# Substitutions in a nanobody against a Fido domain-containing protein

The target is a Fido domain-containing protein, possibly a single domain of it: MPEGLTLAEVLELHDRQIARYGGSSGLREPGLLESALAQPTQELFGQARYPSVPAQAAAYLYFISRAHAFVDANKRTALNCALVWLALHGLRLTLTPDEVFDLTLQVAQGHFSLGEVIERFEGAT

The starting nanobody, numbered sequentially rather than by an antibody scheme: DVQLVESGGGLVQPGGSLRLSCAASGDIYIILAMGWYRQAPGKQRELVATIGVLGTTKYADSVKGRFTISRDNAKNTVYLQMNSLRPEDTAVYYCNARVITSSGDLESYWGQGTLVTVSS

Structure prediction before any mutation:
């Protein structure tokens, strides 16, 4: 099974969002972020819980945006983790980054289930 | 469109130092990697150093311990500090960036190159 994004790697992506858009760089809840990062590559009973790369990317977006572990840039970090995960596997979404950001806002507001985000990502890759 | 502008090349004596810079601008949503390649006359272009979006660096064996890649995320700029230069380092140095554009496309771009000459 491929290893997922590490805490250090996600902190690097978060730092890039703060550098680009401003805001405070604090990580208030490291345990919540660690829990969120454990989900996309999780195995249950020896089987991948999210078996496709698009499903894993959707899981990154969902769990990071909802964990709200950073002072600022939670949604932008969630989006960047998802897009970077896809890109590292040679994939892109047919949605533009701005369209994915709009989806991320709605996910953070509780308007989509994880299953709905997975279907959207799998259908757009 | 994405543009890469290199600077910092020049003539230097063996054992000297130079610092190269490369600034990326244009239609960039995410920079996945930036780095430096070089091409000496009559040779193929070769990797010198890269730094990825996740912070991982990679160096050619011939430059390890002498060259250091770094970046400034706020300026979309990568630097190559070149120390203990040797005549074998003489080449045109090219910046490369792999990006996600605002449309979501995965693209690779090259700069025009900056000449480094190491000579007595």
């Amino acid at each position: 099974m491929p290893e997922g994004l590490t805490l250090a790697e996600v902190l690097e992506l978060h730092d890039r969002q703060i550098a680009r858009y401003g805001g405070s760089s604090g990580l208030r809840e490291p345990g919540l972020l660690e829990s969120a990062l454990a989900q996309p590559t999780q195995e249950l009973f020896g089987q991948a819980r999210y078996p496709s790369v698009p499903a894993q990317a959707a899981a990154y977006l969902y769990f990071i945006s909802r964990a709200h572990a950073f002072v600022d840039a939670n949604k932008r970090t969630a989006l960047n983790c998802a897009l970077v995960w896809l890109a590292l596997h040679g994939l892109r979404l047919t949605l533009t980054p701005d369209e994915v950001f709009d989806l991320t806002l709605q996910v953070a507001q509780g308007h989509f289930s994880l299953g709905e985000v997975i279907e959207r990502f799998e259908g757009a890759t | 469109d994405v543009q890469l502008v290199e600077s910092g090349g020049g003539l230097v004596q063996p054992g000297g130092s130079l610092r190269l810079s490369c600034a990326a601008s244009g239609d960039i949503y995410i920079i996945l990697a930036m780095g430096w390649y070089r091409q000496a006359p009559g040779k193929q272009r070769e990797l010198v150093a890269t730094i990825g979006v996740l912070g991982t660096t990679k160096y050619a064996d011939s430059v390890k311990g002498r060259f250091t890649i770094s970046r400034d995320n706020a300026k979309n700029t990568v630097y190559l500090q070149m120390n203990s230069l040797r005549p074998e380092d003489t080449a045109v140095y090219y910046c490369n960036a792999r990006v996600i554009t605002s449309s979501g496309d995965l693209e690779s771009y090259w700069g025009q190159g900056t000449l480094v000459t190491v000579s007595s």

All structures and binding changes here are computed predictions, and none has been checked by experiment.

1. Q: Nanobody Ser103, in CDR3, grazes target Arg92, Thr96 and Pro97. What does S103Y do? A: The candidate is predicted to bind far more weakly than the starting design. No reliable pose emerges; the ring may be too bulky here.

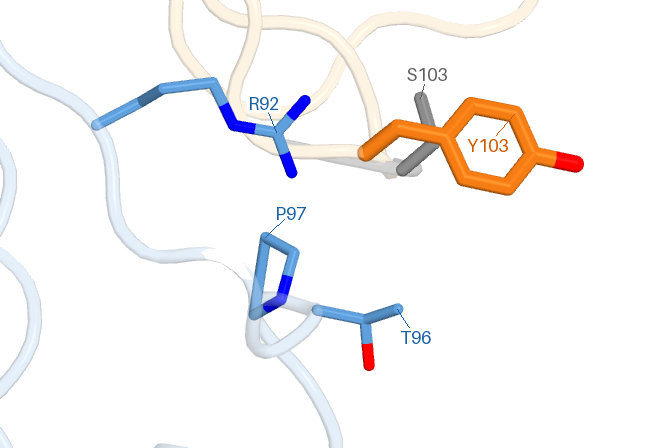
S103Y overlaid on the earlier pose, with the old side chain gray, the new one orange, and target Arg92, Thr96 and Pro97 blue. Throughout, dashed lines are the polar contacts of just the one model drawn; the text follows the consensus of the predictions, so the two can differ.

2. Q: Nanobody Gly104 brushes target Arg92 and Pro97, while Asp105 forms a salt bridge with that arginine. How does G104Q+D105S fare? A: Much weaker binding is predicted, with no dependable pose. Losing either glycine's flexibility or the charge pair could be responsible.

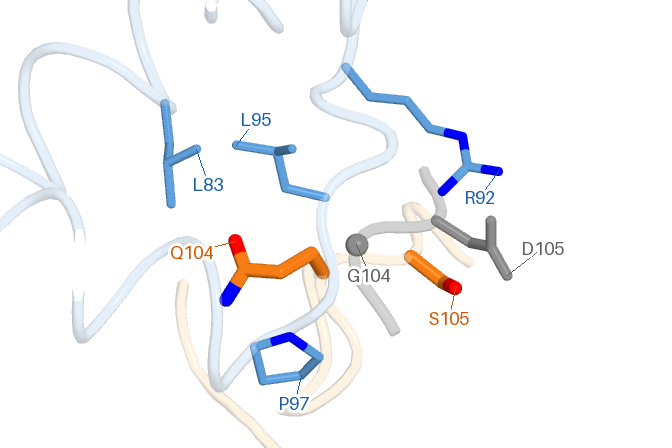
G104Q+D105S beside target Leu83, Arg92, Leu95 and Pro97.

3. Q: In CDR1, Tyr29 rests against target Leu79, Leu83 and Pro97, its backbone hydrogen-bonded to Arg20. What if it changes along with the nanobody's peripheral Ser103 and salt-bridging Asp105, in Y29D+S103A+D105Y? A: This candidate is expected to bind far more weakly. Its placement is uncertain, but a carboxylate would plausibly suit Tyr29's hydrophobic patch poorly.

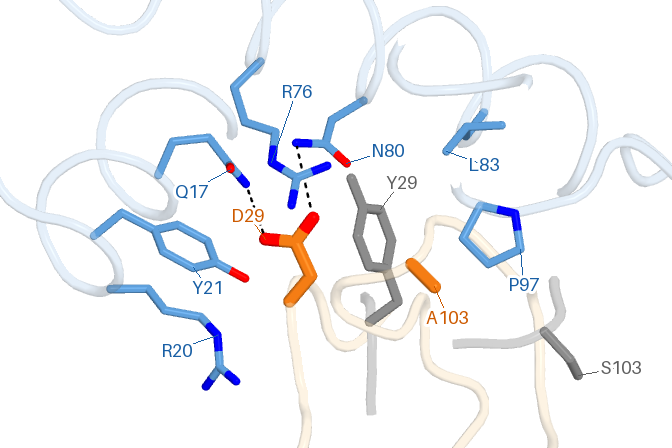
Y29D+S103A near target Arg20, Asn80, Leu83 and Pro97.

4. Q: CDR2's Leu54 nestles among target Leu5, Glu9, Leu13 and Val84, and CDR3's Asp105 pairs with target Arg92. What follows from L54I+D105Y? A: Predicted binding is much weaker. Without a trustworthy pose, altered packing and the missing salt bridge both remain possible causes.

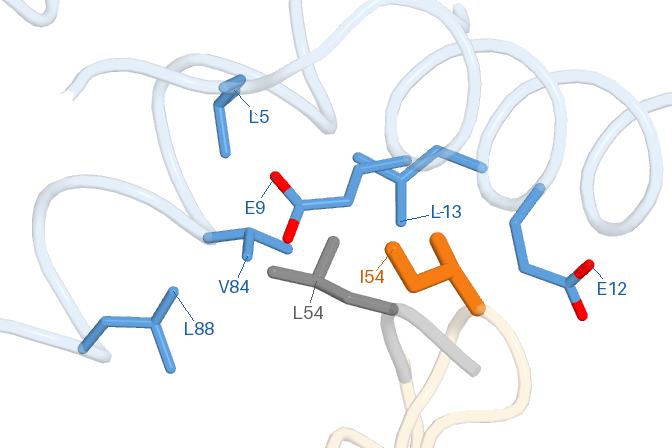
L54I overlaid on the earlier pose, among target Leu5, Glu9, Leu13 and Val84.

5. Q: Nanobody Ile28 hydrogen-bonds through its backbone to target Arg20, and nanobody Leu54 occupies the patch around target Leu13. What about I28W+L54I? A: It is predicted to bind far more weakly and cannot be placed reliably. Isoleucine's branching near the backbone may fit position 54 badly, though neither candidate carrying L54I isolates it.

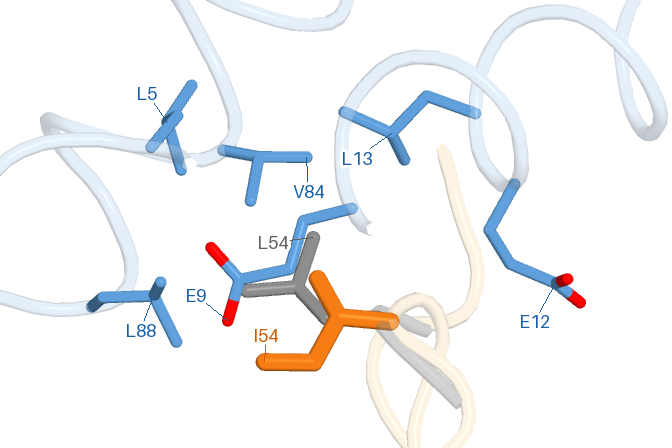
L54I superimposed on the earlier pose, with target Leu5, Leu13, Val84 and Leu88.

6. Q: In the nanobody, CDR2's Thr56 has no lasting partner, Asp105 pairs with target Arg92, and Leu106 leans on target Ala87. How does T56K+D105N+L106T compare? A: It is predicted to bind more tightly and becomes the running best. Asn105 hydrogen-bonds to Arg92, and framework Asn73 to target Glu12. Lys56 and Thr106 make no steady contact, and nanobody Ile100 loses its packing against target Leu83. The salt bridge appears dispensable, but no single substitution can take the credit.

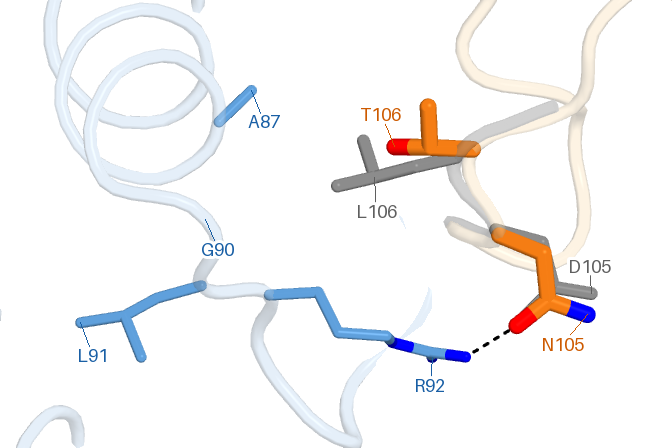
D105N+L106T beside target Ala87, Leu91 and Arg92.

7. Q: In CDR1, Ile30 lies against target Asn80, Leu83 and Val84, and Leu32 against target Ala87. What does I30V+L32V do? A: Binding is predicted to be far weaker than for the running best. No convincing pose results; the shorter valines may not reach this helix.

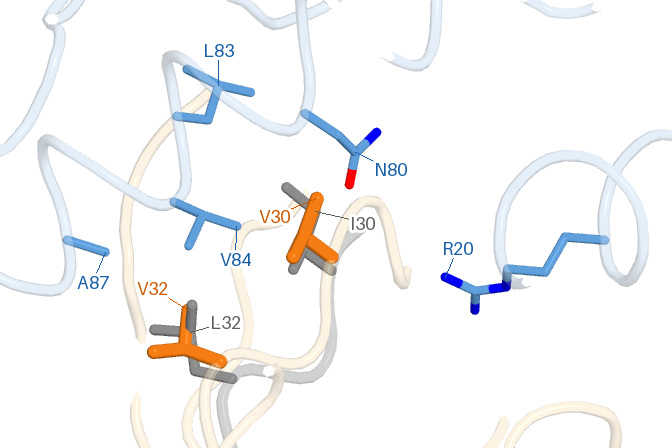
I30V+L32V facing target Asn80, Leu83, Val84 and Ala87.

8. Q: Nanobody Ile30 contacts that same helix, while CDR3's Ser102 skims target Thr96 and Pro97. What comes of I30L+S102K? A: Tighter binding is predicted, making this the running best. Leu30 keeps only the packing against target Asn80, and Lys102 stays peripheral. Nanobody Tyr29 now packs against and hydrogen-bonds to Asn80. Target Arg20 trades the backbones of nanobody Ile28 and Tyr29 for that of framework Ala74, and Asn73's bond to target Glu12 disappears. The gain may reflect CDR1 settling differently, though the substitutions are not tested separately.

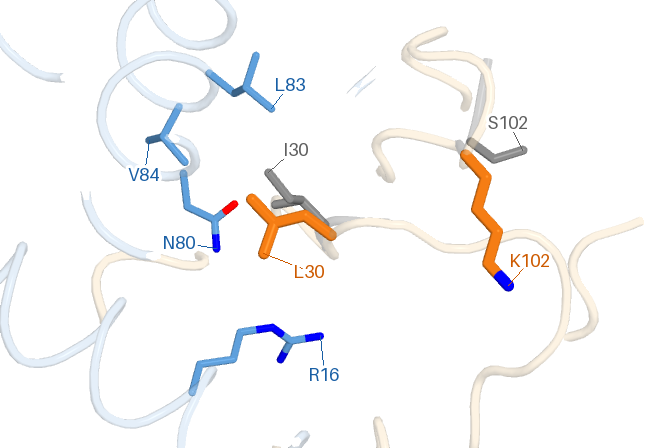
I30L+S102K with target Arg16, Asn80, Leu83 and Val84.

9. Q: In CDR3, Arg98 grazes target Ala87, Ile100 grazes target Leu83 and Pro97, and Asn105 hydrogen-bonds to target Arg92. How does R98Q+I100L+N105I fare? A: Predicted binding is about unchanged, so the running best stays. In a different pose, Gln98 meets Ala87 and Arg92 and bonds to target Leu91's backbone, Leu100 makes only glancing contact, and Ile105 lies against target Pro97 and Val100. These contacts may offset the lost bond.

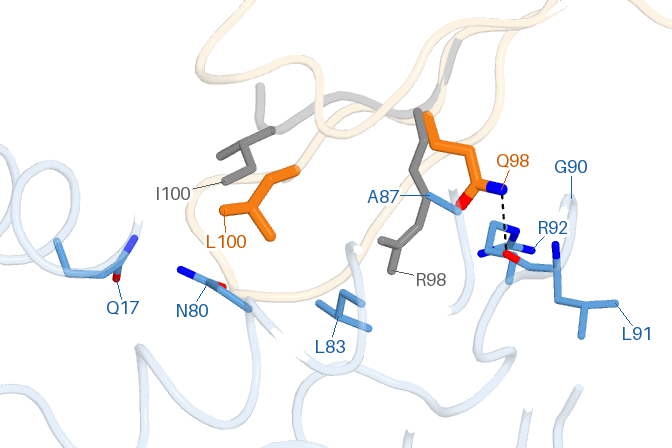
R98Q+I100L near target Leu83, Ala87, Leu91 and Arg92, with the old nanobody overlaid on the new pose.

10. Q: Nanobody Ile31 brushes target Arg16, Ile100 brushes target Leu83 and Pro97, and Gly104's backbone bonds to target Arg92. What does I31D+I100Y+G104Q do? A: It is predicted to bind much more weakly. Asp31 gains a salt bridge to Arg16, Tyr100 meets Leu83, and new hydrogen bonds reach target Arg16 and Arg20. However, Gln104 lacks glycine's bond, nanobody Tyr29 loses packing against target Asn80, and framework Ala74 releases Arg20. These losses may outweigh the gains.

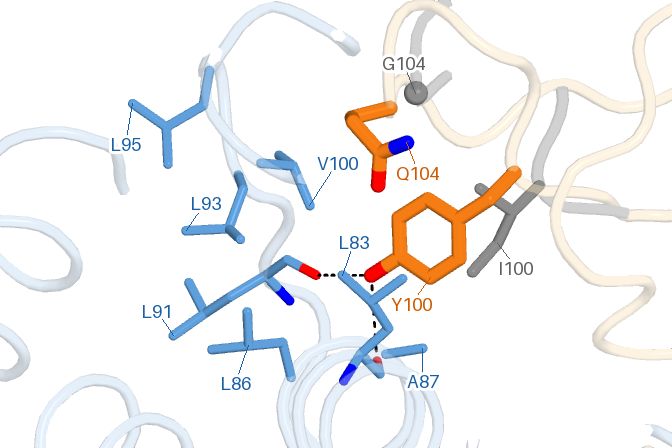
I100Y+G104Q near target Leu83, Leu93, Leu95 and Val100.

11. Q: Nanobody Ile31 only skims target Arg16. What about I31W alone? A: Far weaker binding is predicted. Trp31 lies against Arg16, but nanobody Leu30, Leu54 and Ala74 lose their respective contacts with target Asn80, Val84 and Arg20. The large ring probably nudges the nanobody out of position.

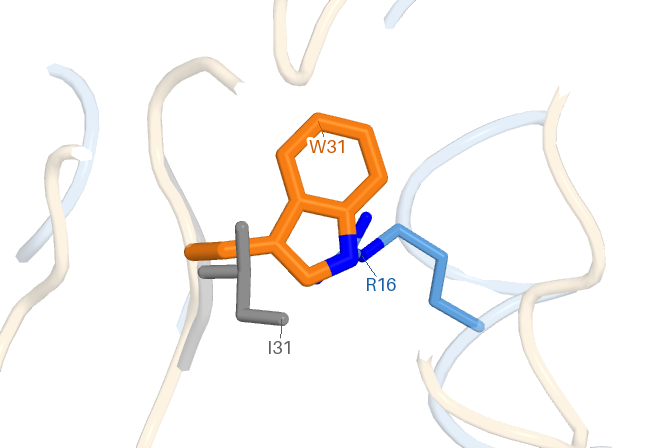
I31W beside target Arg16.

12. Q: Nanobody Leu30 touches target Asn80, and Leu54 touches target Glu9, Leu13 and Val84. What follows from L30F+L54M? A: The candidate is expected to bind much more weakly, and its pose is unresolved. Either site may need leucine's shape as well as its hydrophobicity.

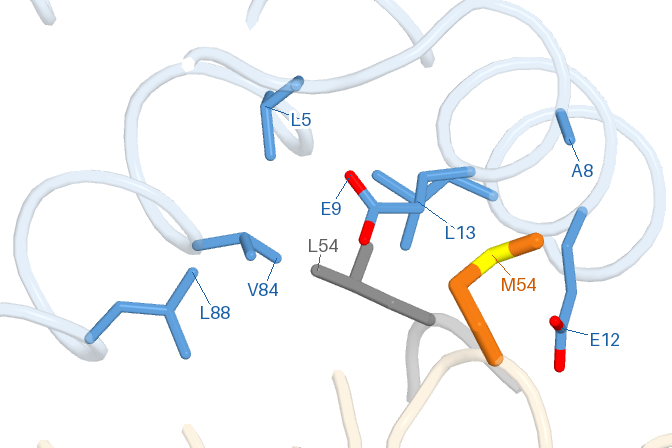
L54M among target Leu5, Glu9, Leu13 and Val84.

13. Q: Nanobody Lys102 grazes target Thr96 and Pro97, and Asn105 bonds to target Arg92. How does K102T+N105D compare? A: Predicted binding weakens sharply. Thr102 remains peripheral and Asp105 restores the salt bridge, while framework Ala74 loses its bond to target Arg20. These contacts do not readily explain so large a drop.

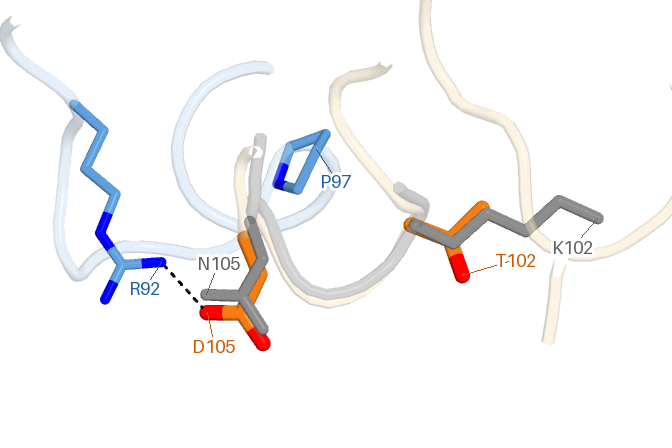
K102T+N105D beside target Arg92 and Pro97.

14. Q: Nanobody Gly104 hydrogen-bonds through its backbone to target Arg92. What does G104S do? A: It is predicted to bind far more weakly. Ser104 bonds instead to the backbone of target Leu93 and Leu95, while nanobody Leu30 and Ala74 let go of target Asn80 and Arg20. Even a small side chain here seems to disturb distant contacts.

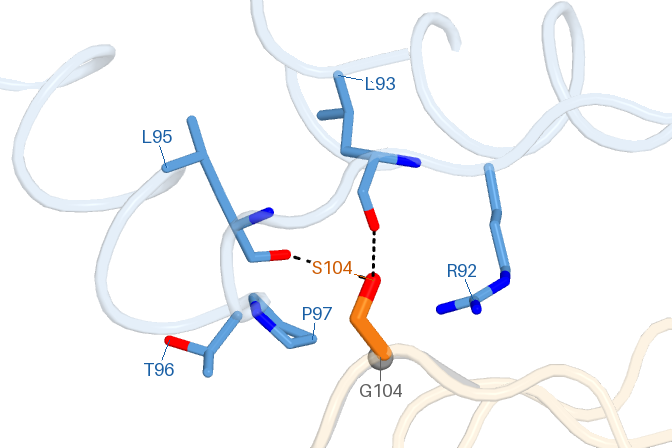
G104S near target Arg92, Leu93 and Leu95.

15. Q: Nanobody Leu54 sits against target Glu9, Leu13 and Val84. What comes of L54V? A: Weaker binding is predicted. Val54 touches target Glu9 and Leu88 but misses Leu13 and Val84. Nearby contacts rearrange, with nanobody Leu30 reaching Leu13 and Leu32 leaving target Ala87. Valine is probably too short to fill the site.

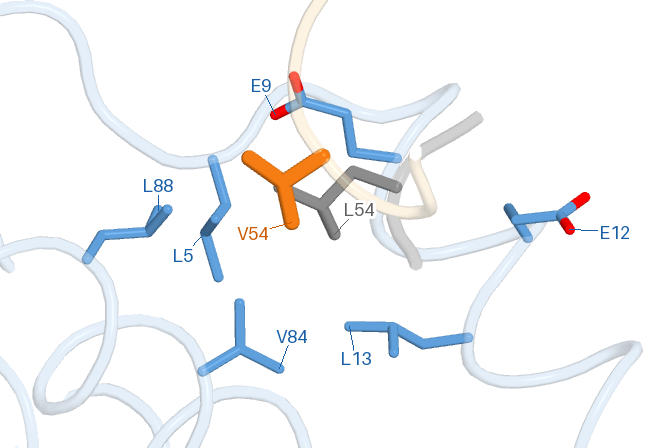
L54V among target Glu9, Leu13, Val84 and Leu88.

16. Q: CDR3's Thr106 has no persistent target contact. How does T106I fare? A: The candidate is predicted to bind more tightly and becomes the running best. Ile106 rests against target Ala87, as the original leucine did. A larger, nonpolar side chain likely suits alanine's methyl group better than threonine does.

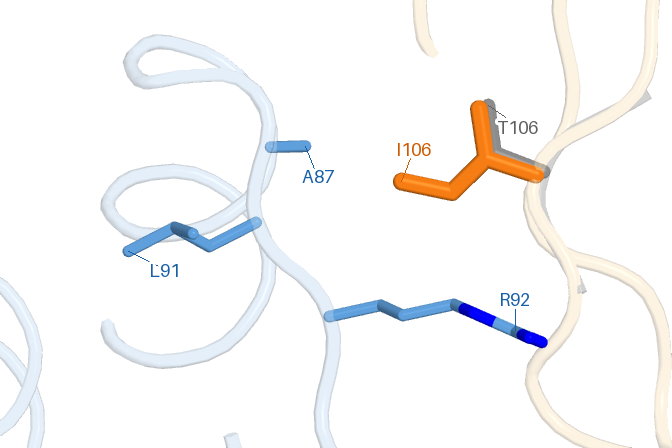
T106I beside target Ala87, Leu91 and Arg92.

17. Q: Nanobody Arg98 brushes target Ala87, and Asn105 bonds to target Arg92. What does R98N+N105D do? A: Much weaker binding is predicted. The pose shifts: Asn98 meets Ala87, but Asp105 only grazes target Pro97. Nanobody Tyr29 leaves target Asn80 and Leu83 for Arg20, a loss that new packing by CDR1's Leu32 apparently cannot repay.

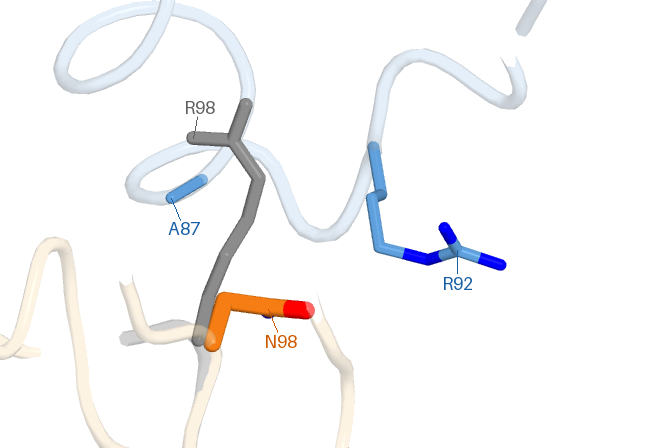
R98N near target Ala87 and Arg92, with the old nanobody overlaid on the new pose.

The overall best is candidate 16, carrying I30L+T56K+S102K+D105N+L106I relative to the start and predicted, with a confident pose, to bind far more tightly: DVQLVESGGGLVQPGGSLRLSCAASGDIYLILAMGWYRQAPGKQRELVATIGVLGKTKYADSVKGRFTISRDNAKNTVYLQMNSLRPEDTAVYYCNARVITKSGNIESYWGQGTLVTVSS

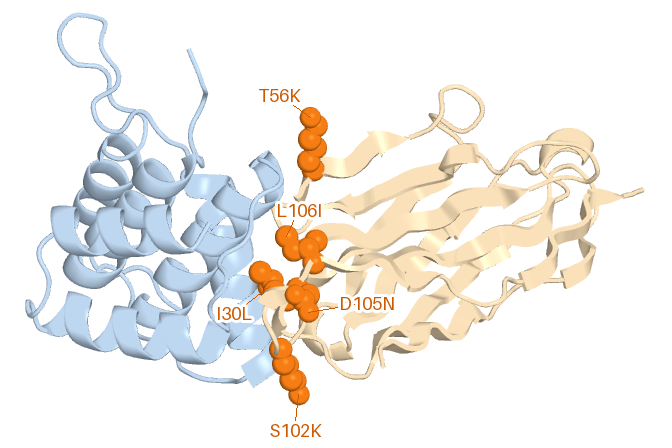
The final complex, with the target pale blue, the nanobody pale orange and side chains that differ from the start as orange spheres.

The predictions favor closely fitted nonpolar side chains against this target's helices. Nanobody Val53 and Leu54 cover target Leu13 and Val84, Leu32 and Ile106 meet target Ala87, and Leu30 lies against target Arg16 and Asn80. Nanobody Tyr29 supplies both a ring for target Leu83 and Pro97 and hydrogen bonds to target Arg76 and Asn80.

Polar partners complete the modelled interface. Framework Arg71 pairs with target Glu12, framework Asn73 and Asn76 bond to target Arg16, and Ala74's backbone bonds to target Arg20. At target Arg92, the nanobody's neutral Asn105 seems preferable to aspartate, although that exchange is never made alone.

Single substitutions give the firmest guidance: the predictions favor isoleucine over threonine at nanobody position 106, leucine over valine at 54, glycine over serine at 104, and avoiding large aromatic rings at 31 and 103. They also caution against gaining a local contact at the expense of the fit elsewhere.